# Side-chain changes in a minibinder against a tetratricopeptide repeat protein

The site on this Rhodobacterales tetratricopeptide repeat protein is a mostly helical surface that mixes nonpolar side chains with amides and charges of both signs. A binder must cover the nonpolar groups without leaving nearby polar groups unpaired. All structures and binding outcomes described here are computed, not measured.

Target sequence: MVSLIVAAFIYIPKYLDEEQRARDNSKGCKQYREFLQTAENWNKLGDTDQAKGVYNIAIDLFRKGKCTRIH

Starting binder, 76 residues: NKKKKKIKKKVKKIIRKLFKNPNTIPDVLGIVSQLLDLLDEIDDDDDDDEIESELFRALDYAHKAIASMLAARARN

Computed backbone of the complex, before any changes:
């Protein structure tokens, strides 16, 4: 019976996914996503200089929040 | 400590600047940069959570200001 090996295949990916969710739900990563969306909205209006400034803030928040998912 | 008290005082002054004057996007981004610099300064001890929470609240207000400027511009 290989129940420990089967359990590892089921639970290790779930544990890693939960860790990634915890990091991406941090306050810094939530702020990253909000600033990123706002930068994209400024780009849609054609104001790329302002969008660039907001984008740089989002990148800084991504690094400070130790986020895992890039958008 | 005196260092943490100075940081809390700076955070409150920055928040007051955000609420007193609707600023241009570069002005708000400069304020956000100051907040991020303060966030780096407090990343040394266990008591980061309280000051860090105030800093993220200020960042949320700054984001709302930028989003409001976007909405006003889209209306025109």
């Amino acid at each position: 019976m290989v129940s420990l090996i089967v359990a590892a295949f089921i639970y290790i990916p779930k544990y890693l996914d939960e860790e990634q969710r915890a990091r991406d739900n941090s306050k810094g990563c939530k702020q990253y996503r909000e600033f990123l969306q706002t930068a994209e909205n400024w780009n849609k209006l054609g104001d790329t200089d302002q969008a660039k400034g907001v984008y740089n803030i989002a990148i800084d928040l991504f690094r400070k929040g130790k986020c895992t998912r890039i958008h | 400590n005196k260092k943490k008290k100075k940081i809390k005082k700076k955070v409150k002054k920055i928040i007051r600047k955000l609420f007193k004057n609707p600023n241009t996007i570069p002005d708000v981004l400069g304020i956000v940069s100051q907040l991020l610099d303060l966030l780096d300064e407090i990343d040394d001890d266990d008591d980061d959570d309280e000051i860090e929470s105030e800093l993220f609240r200020a960042l949320d207000y700054a984001h709302k200001a930028i989003a409001s400027m976007l909405a006003a511009r889209a209306r025109n």

The starting binder meets the target mainly through helices 2 and 3, and is the first running best. Every mutation is made in the binder, on the running best.

## Design 1: L29K and F56D

Following L29K and F56D, the binder is predicted to bind less tightly. Leu29 in helix 2 originally covers target Gly53, Val54 and Ile57, and Phe56 in helix 3 lies against target Lys27 and Gly28. The variant cannot be placed reliably. Burying new charges may be costly, but the mutations are not separated.

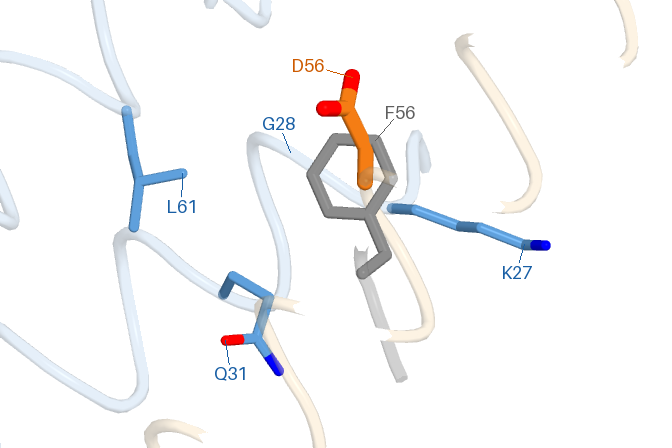
F56D, overlaid on the earlier pose near target Lys27, Gly28, Gln31 and Leu61, with the old side chain gray, the new one orange and target residues blue. These views use one predicted model apiece and draw its polar contacts as dashes; the text goes by what most predictions agree on, which may be fewer bonds.

## Design 2: H63Y and M69L

With H63Y and M69L, predicted binding worsens. In helix 3, His63 rests against target Glu34 and Phe35 and hydrogen bonds to Thr38 and the Glu34 backbone, while Met69 only grazes target Trp42. No dependable pose emerges, perhaps because tyrosine cannot reproduce those bonds.

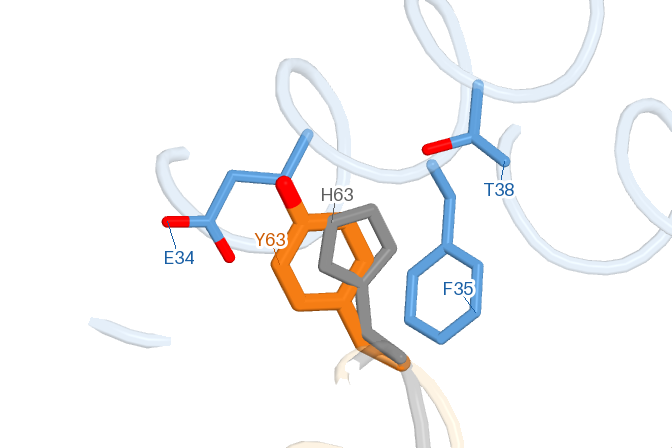
H63Y beside target Glu34, Phe35 and Thr38.

## Design 3: S53Q

S53Q is likely neutral for binding. Ser53 in helix 3 hydrogen bonds to target Lys27, whereas glutamine only brushes it, suggesting that this bond contributes little.

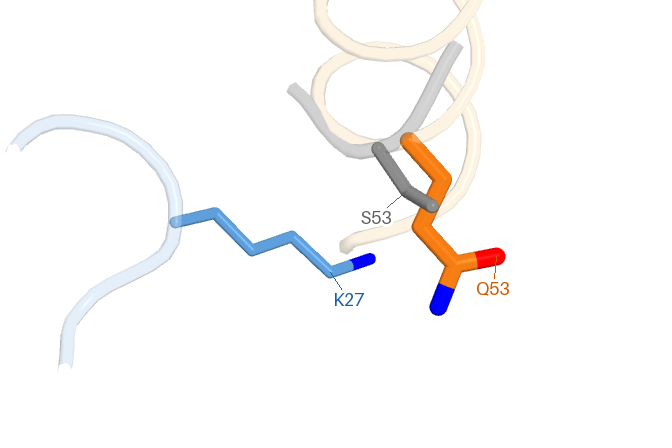
S53Q beside target Lys27.

## Design 4: L36W and F56N

If L36W and F56N are introduced, the target is expected to find the binder a looser partner. Leu36 in helix 2 contacts target Ile57, Asp60, Leu61 and Lys64. The variant's placement is uncertain, so crowding by tryptophan and loss of the Phe56 ring both remain possible causes.

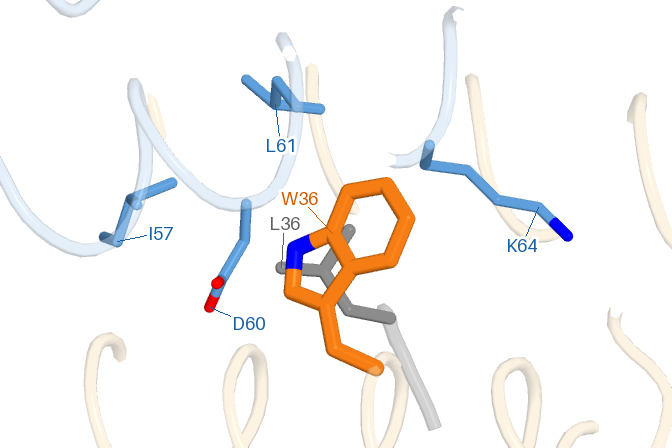
L36W beside target Ile57, Asp60, Leu61 and Lys64.

## Design 5: F56T

For the F56T variant, the modelled interface binds no differently. Threonine trades contact with target Lys27 and Gly28 for a backbone hydrogen bond to Gln31. Binder Leu39 replaces Leu36 against target Lys64, binder Leu59 reaches target Leu61, and binder Asp37 moves close to the like-charged target Asp60. The phenyl ring appears dispensable.

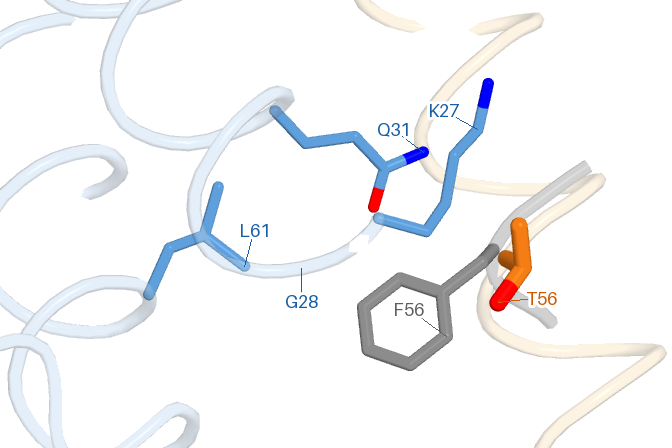
F56T near target Lys27, Gly28, Gln31 and Leu61.

## Design 6: H63W

H63W reduces predicted binding. The His63 contacts with target Glu34, Phe35 and Thr38 give way to an unresolved pose. This mutation stands alone, and suggests that the bulky indole cannot match histidine's fit or hydrogen bonding.

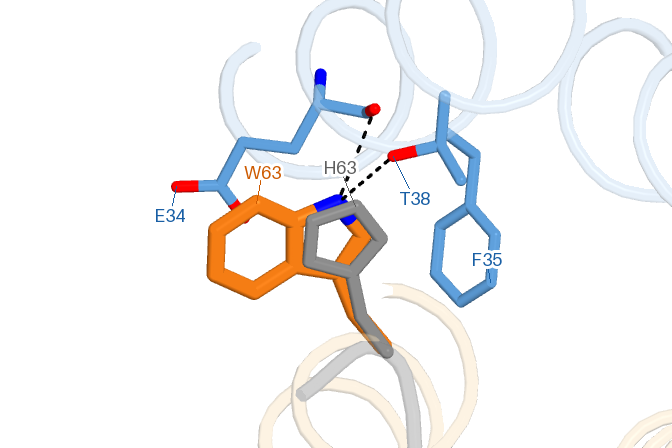
H63W beside target Glu34, Phe35 and Thr38.

## Design 7: S53N

Following S53N, the binder is predicted to bind about as tightly as the running best. Asparagine keeps serine's hydrogen bond to target Lys27, with no evident advantage.

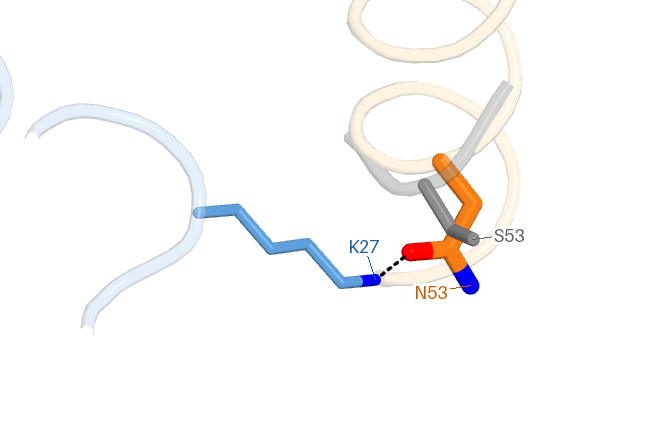
S53N beside target Lys27.

## Design 8: L36V and H63F

With L36V and H63F, computed binding worsens, and the complex has no reliable arrangement. Valine shortens the side chain facing target Leu61, and phenylalanine cannot form histidine's side-chain hydrogen bonds. Either could be responsible. The starting binder remains the running best.

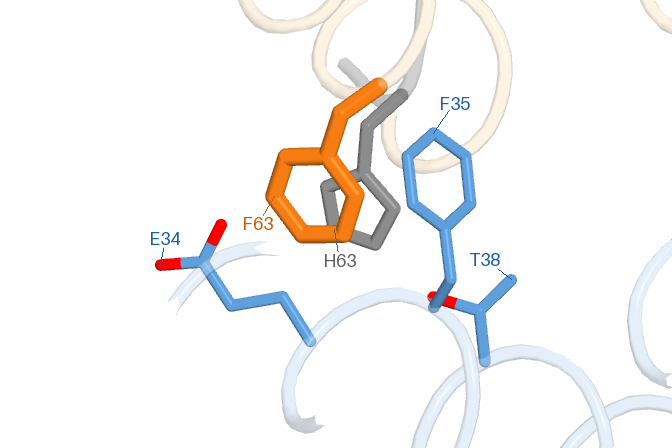
H63F beside target Glu34, Phe35 and Thr38.

## Design 9: L29F and L36K

Together, L29F and L36K are likely neutral for binding. Phe29 covers the same target residues as leucine. Lys36 forms a salt bridge with target Asp60 but gives up Ile57, Leu61 and Lys64, the last now touched by binder Leu39. Gains and losses may cancel, and neither mutation is retained.

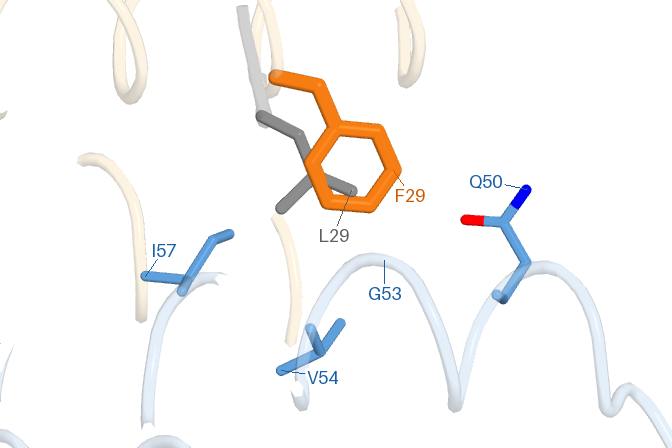
L29F beside target Gln50, Gly53, Val54 and Ile57.

## Design 10: F19K and F56H

With F19K and F56H, the target is expected to find the binder a tighter partner. Position 19 in helix 1 makes no lasting target contact before or after. His56 keeps contact with target Lys27, leaves Gly28, and lies against Gln31, hydrogen bonding to it through both backbone and side chain. Binder Asp60 gains a salt bridge to target Lys27. This polar network plausibly explains the gain, although F56H is not tested alone. Both mutations carry forward.

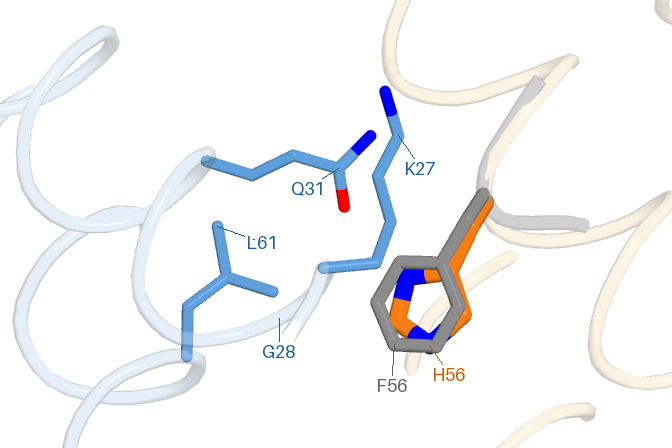
F56H near target Lys27, Gly28, Gln31 and Leu61.

## Design 11: L29F

For L29F alone, the modelled interface binds better. Phenylalanine keeps target Gly53, Val54 and Ile57 and extends to Gln50. Binder Arg73 gains target Leu45, while binder Leu59 loses target Gln31. The broad ring probably suits the space left by Gly53, which has no side chain. L29F joins the running best.

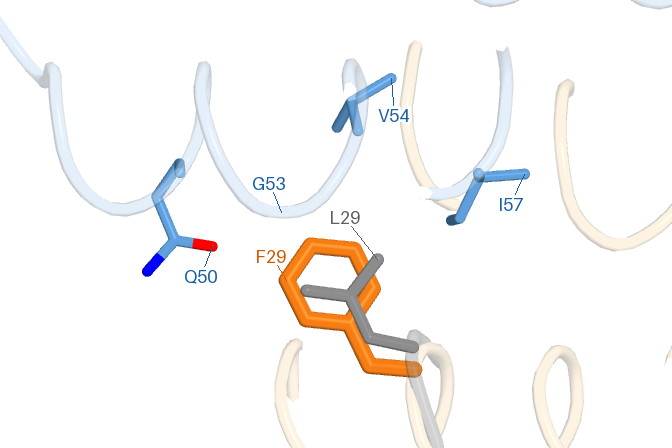
L29F beside target Gln50, Gly53, Val54 and Ile57.

## Design 12: L36F and R73I

L36F and R73I reduce predicted binding. Phe36 keeps target Asp60 and Leu61 but loses Lys64. In helix 3, Ile73 keeps target Trp42 but lacks arginine's contact with Leu45 and salt bridge to Asp47. Both losses may contribute.

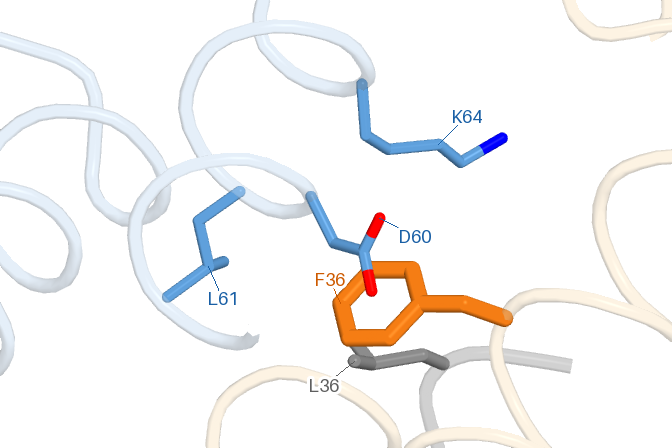
L36F beside target Asp60, Leu61 and Lys64.

## Design 13: N1S and L70H

Following N1S and L70H, the binder is predicted to bind more tightly. Neither residue at position 1 contacts the target consistently. His70 in helix 3 preserves leucine's contacts with target Asn41, Trp42 and Leu45 and adds a hydrogen bond to the Asn41 backbone. That bond is a plausible cause, though the mutations are not separated. Both carry forward.

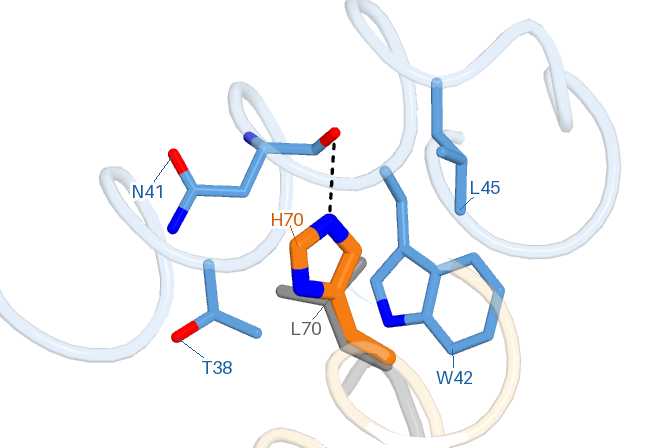
L70H near target Thr38, Asn41, Trp42 and Leu45.

## Design 14: H70I

With H70I, predicted binding worsens sharply. Isoleucine touches target Thr38 and Trp42 but loses Leu45 and Asn41, including the hydrogen bond. Binder Arg73 also loses target Leu45. Since the original leucine reaches both lost residues, isoleucine's branching near the backbone probably matters as well as its lack of polarity.

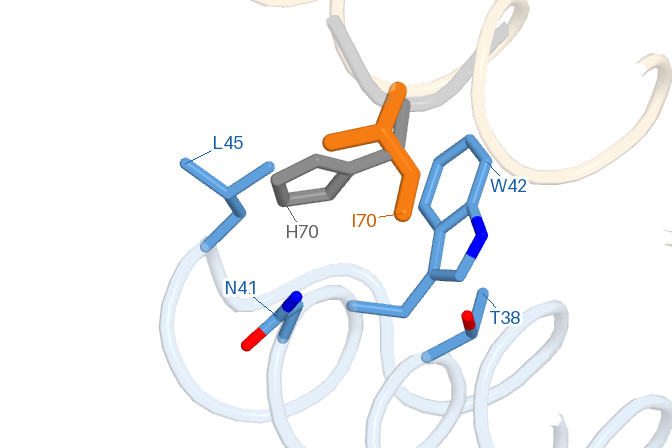
H70I near target Thr38, Asn41, Trp42 and Leu45.

## Design 15: I25M

I25M is likely neutral for binding. This loop position touches target Trp42 and Gln50 in the starting binder, but has no persistent contact in the running best, and methionine restores none.

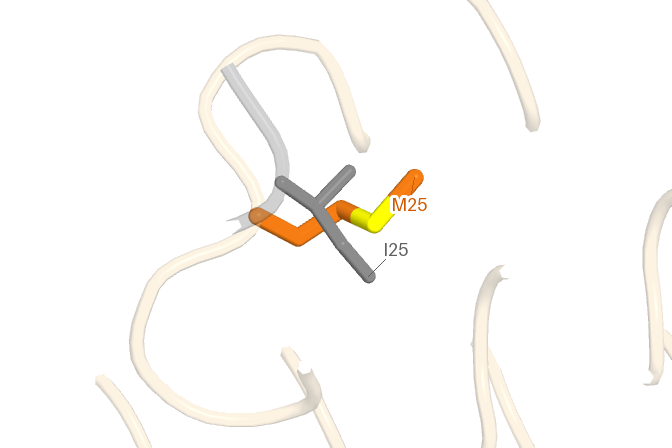
I25M, with no target residue close enough to be drawn.

## Design 16: F29L and H63L

If F29L and H63L are introduced, the target is expected to find the binder a far looser partner. Leu29 keeps target Gly53 and Ile57 but loses Gln50 and Val54. Leu63 still rests on target Glu34 and Phe35, without histidine's hydrogen bonds. Binder His70 also loses its bond to target Asn41, and binder Arg73 leaves target Leu45. F29L undoes an earlier gain, so H63L cannot be assigned the whole decline.

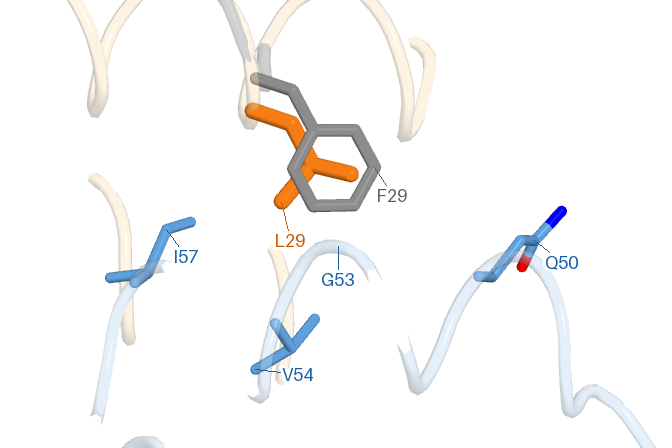
F29L beside target Gln50, Gly53, Val54 and Ile57.

## Design 17: A67Q and R73K

For the A67Q and R73K variant, the modelled interface binds no differently. Position 67 in helix 3 only skims target Thr38 with either residue. Lysine, long and cationic like arginine, keeps target Trp42, Leu45 and the Asp47 salt bridge. The running best is unchanged.

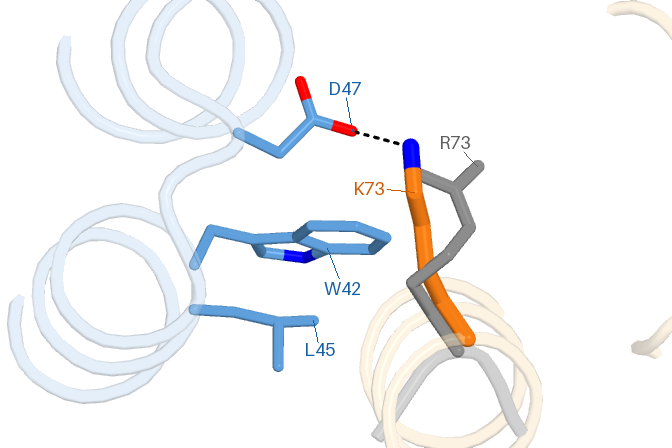
R73K beside target Trp42, Leu45 and Asp47.

## The best binder

Design 13 is best overall, carrying N1S, F19K, L29F, F56H and L70H. It is predicted to bind far better than the starting binder, with a confidently modelled interface.

Final sequence: SKKKKKIKKKVKKIIRKLKKNPNTIPDVFGIVSQLLDLLDEIDDDDDDDEIESELHRALDYAHKAIASMHAARARN

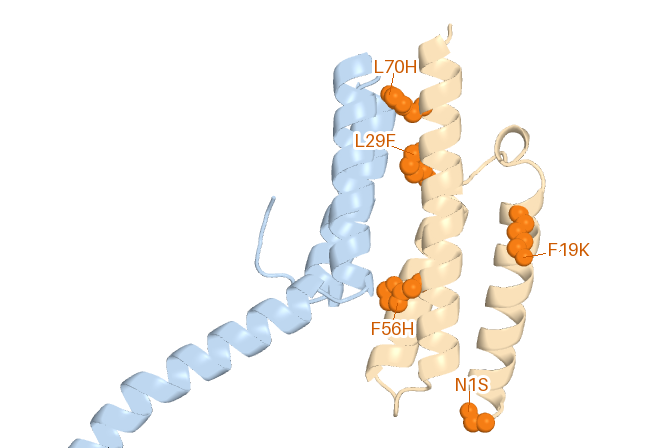
The final complex, with the target pale blue, the binder pale orange and side chains that differ from the start as orange spheres.

## What the target asks of a binder

On binder helix 2, the predictions favor phenylalanine at position 29, spread over target Gln50, Gly53, Val54 and Ile57. Val32 and Leu36 extend this nonpolar cover to target Ile57 and Leu61, and Asp40 pairs with target Lys64.

On helix 3, they favor histidines that combine close packing with hydrogen bonding: His56 at target Gln31, His63 at target Glu34 and Thr38, and His70 at target Asn41. Position 73 suits a long cation that crosses target Trp42 and Leu45 to reach Asp47, with binder Met69 also against Trp42. Binder Asp60 engages target Lys27 and Gln31, despite lying near the like-charged Glu34.

The predictions most clearly disfavor tryptophan at binder position 63 and isoleucine at 70. Other replacements of His63, lysine at 29, aromatics at 36 and isoleucine at 73 also warrant caution, though each appears only alongside another mutation. The substitutions tried at 25, 53 and 67 offer no predicted advantage.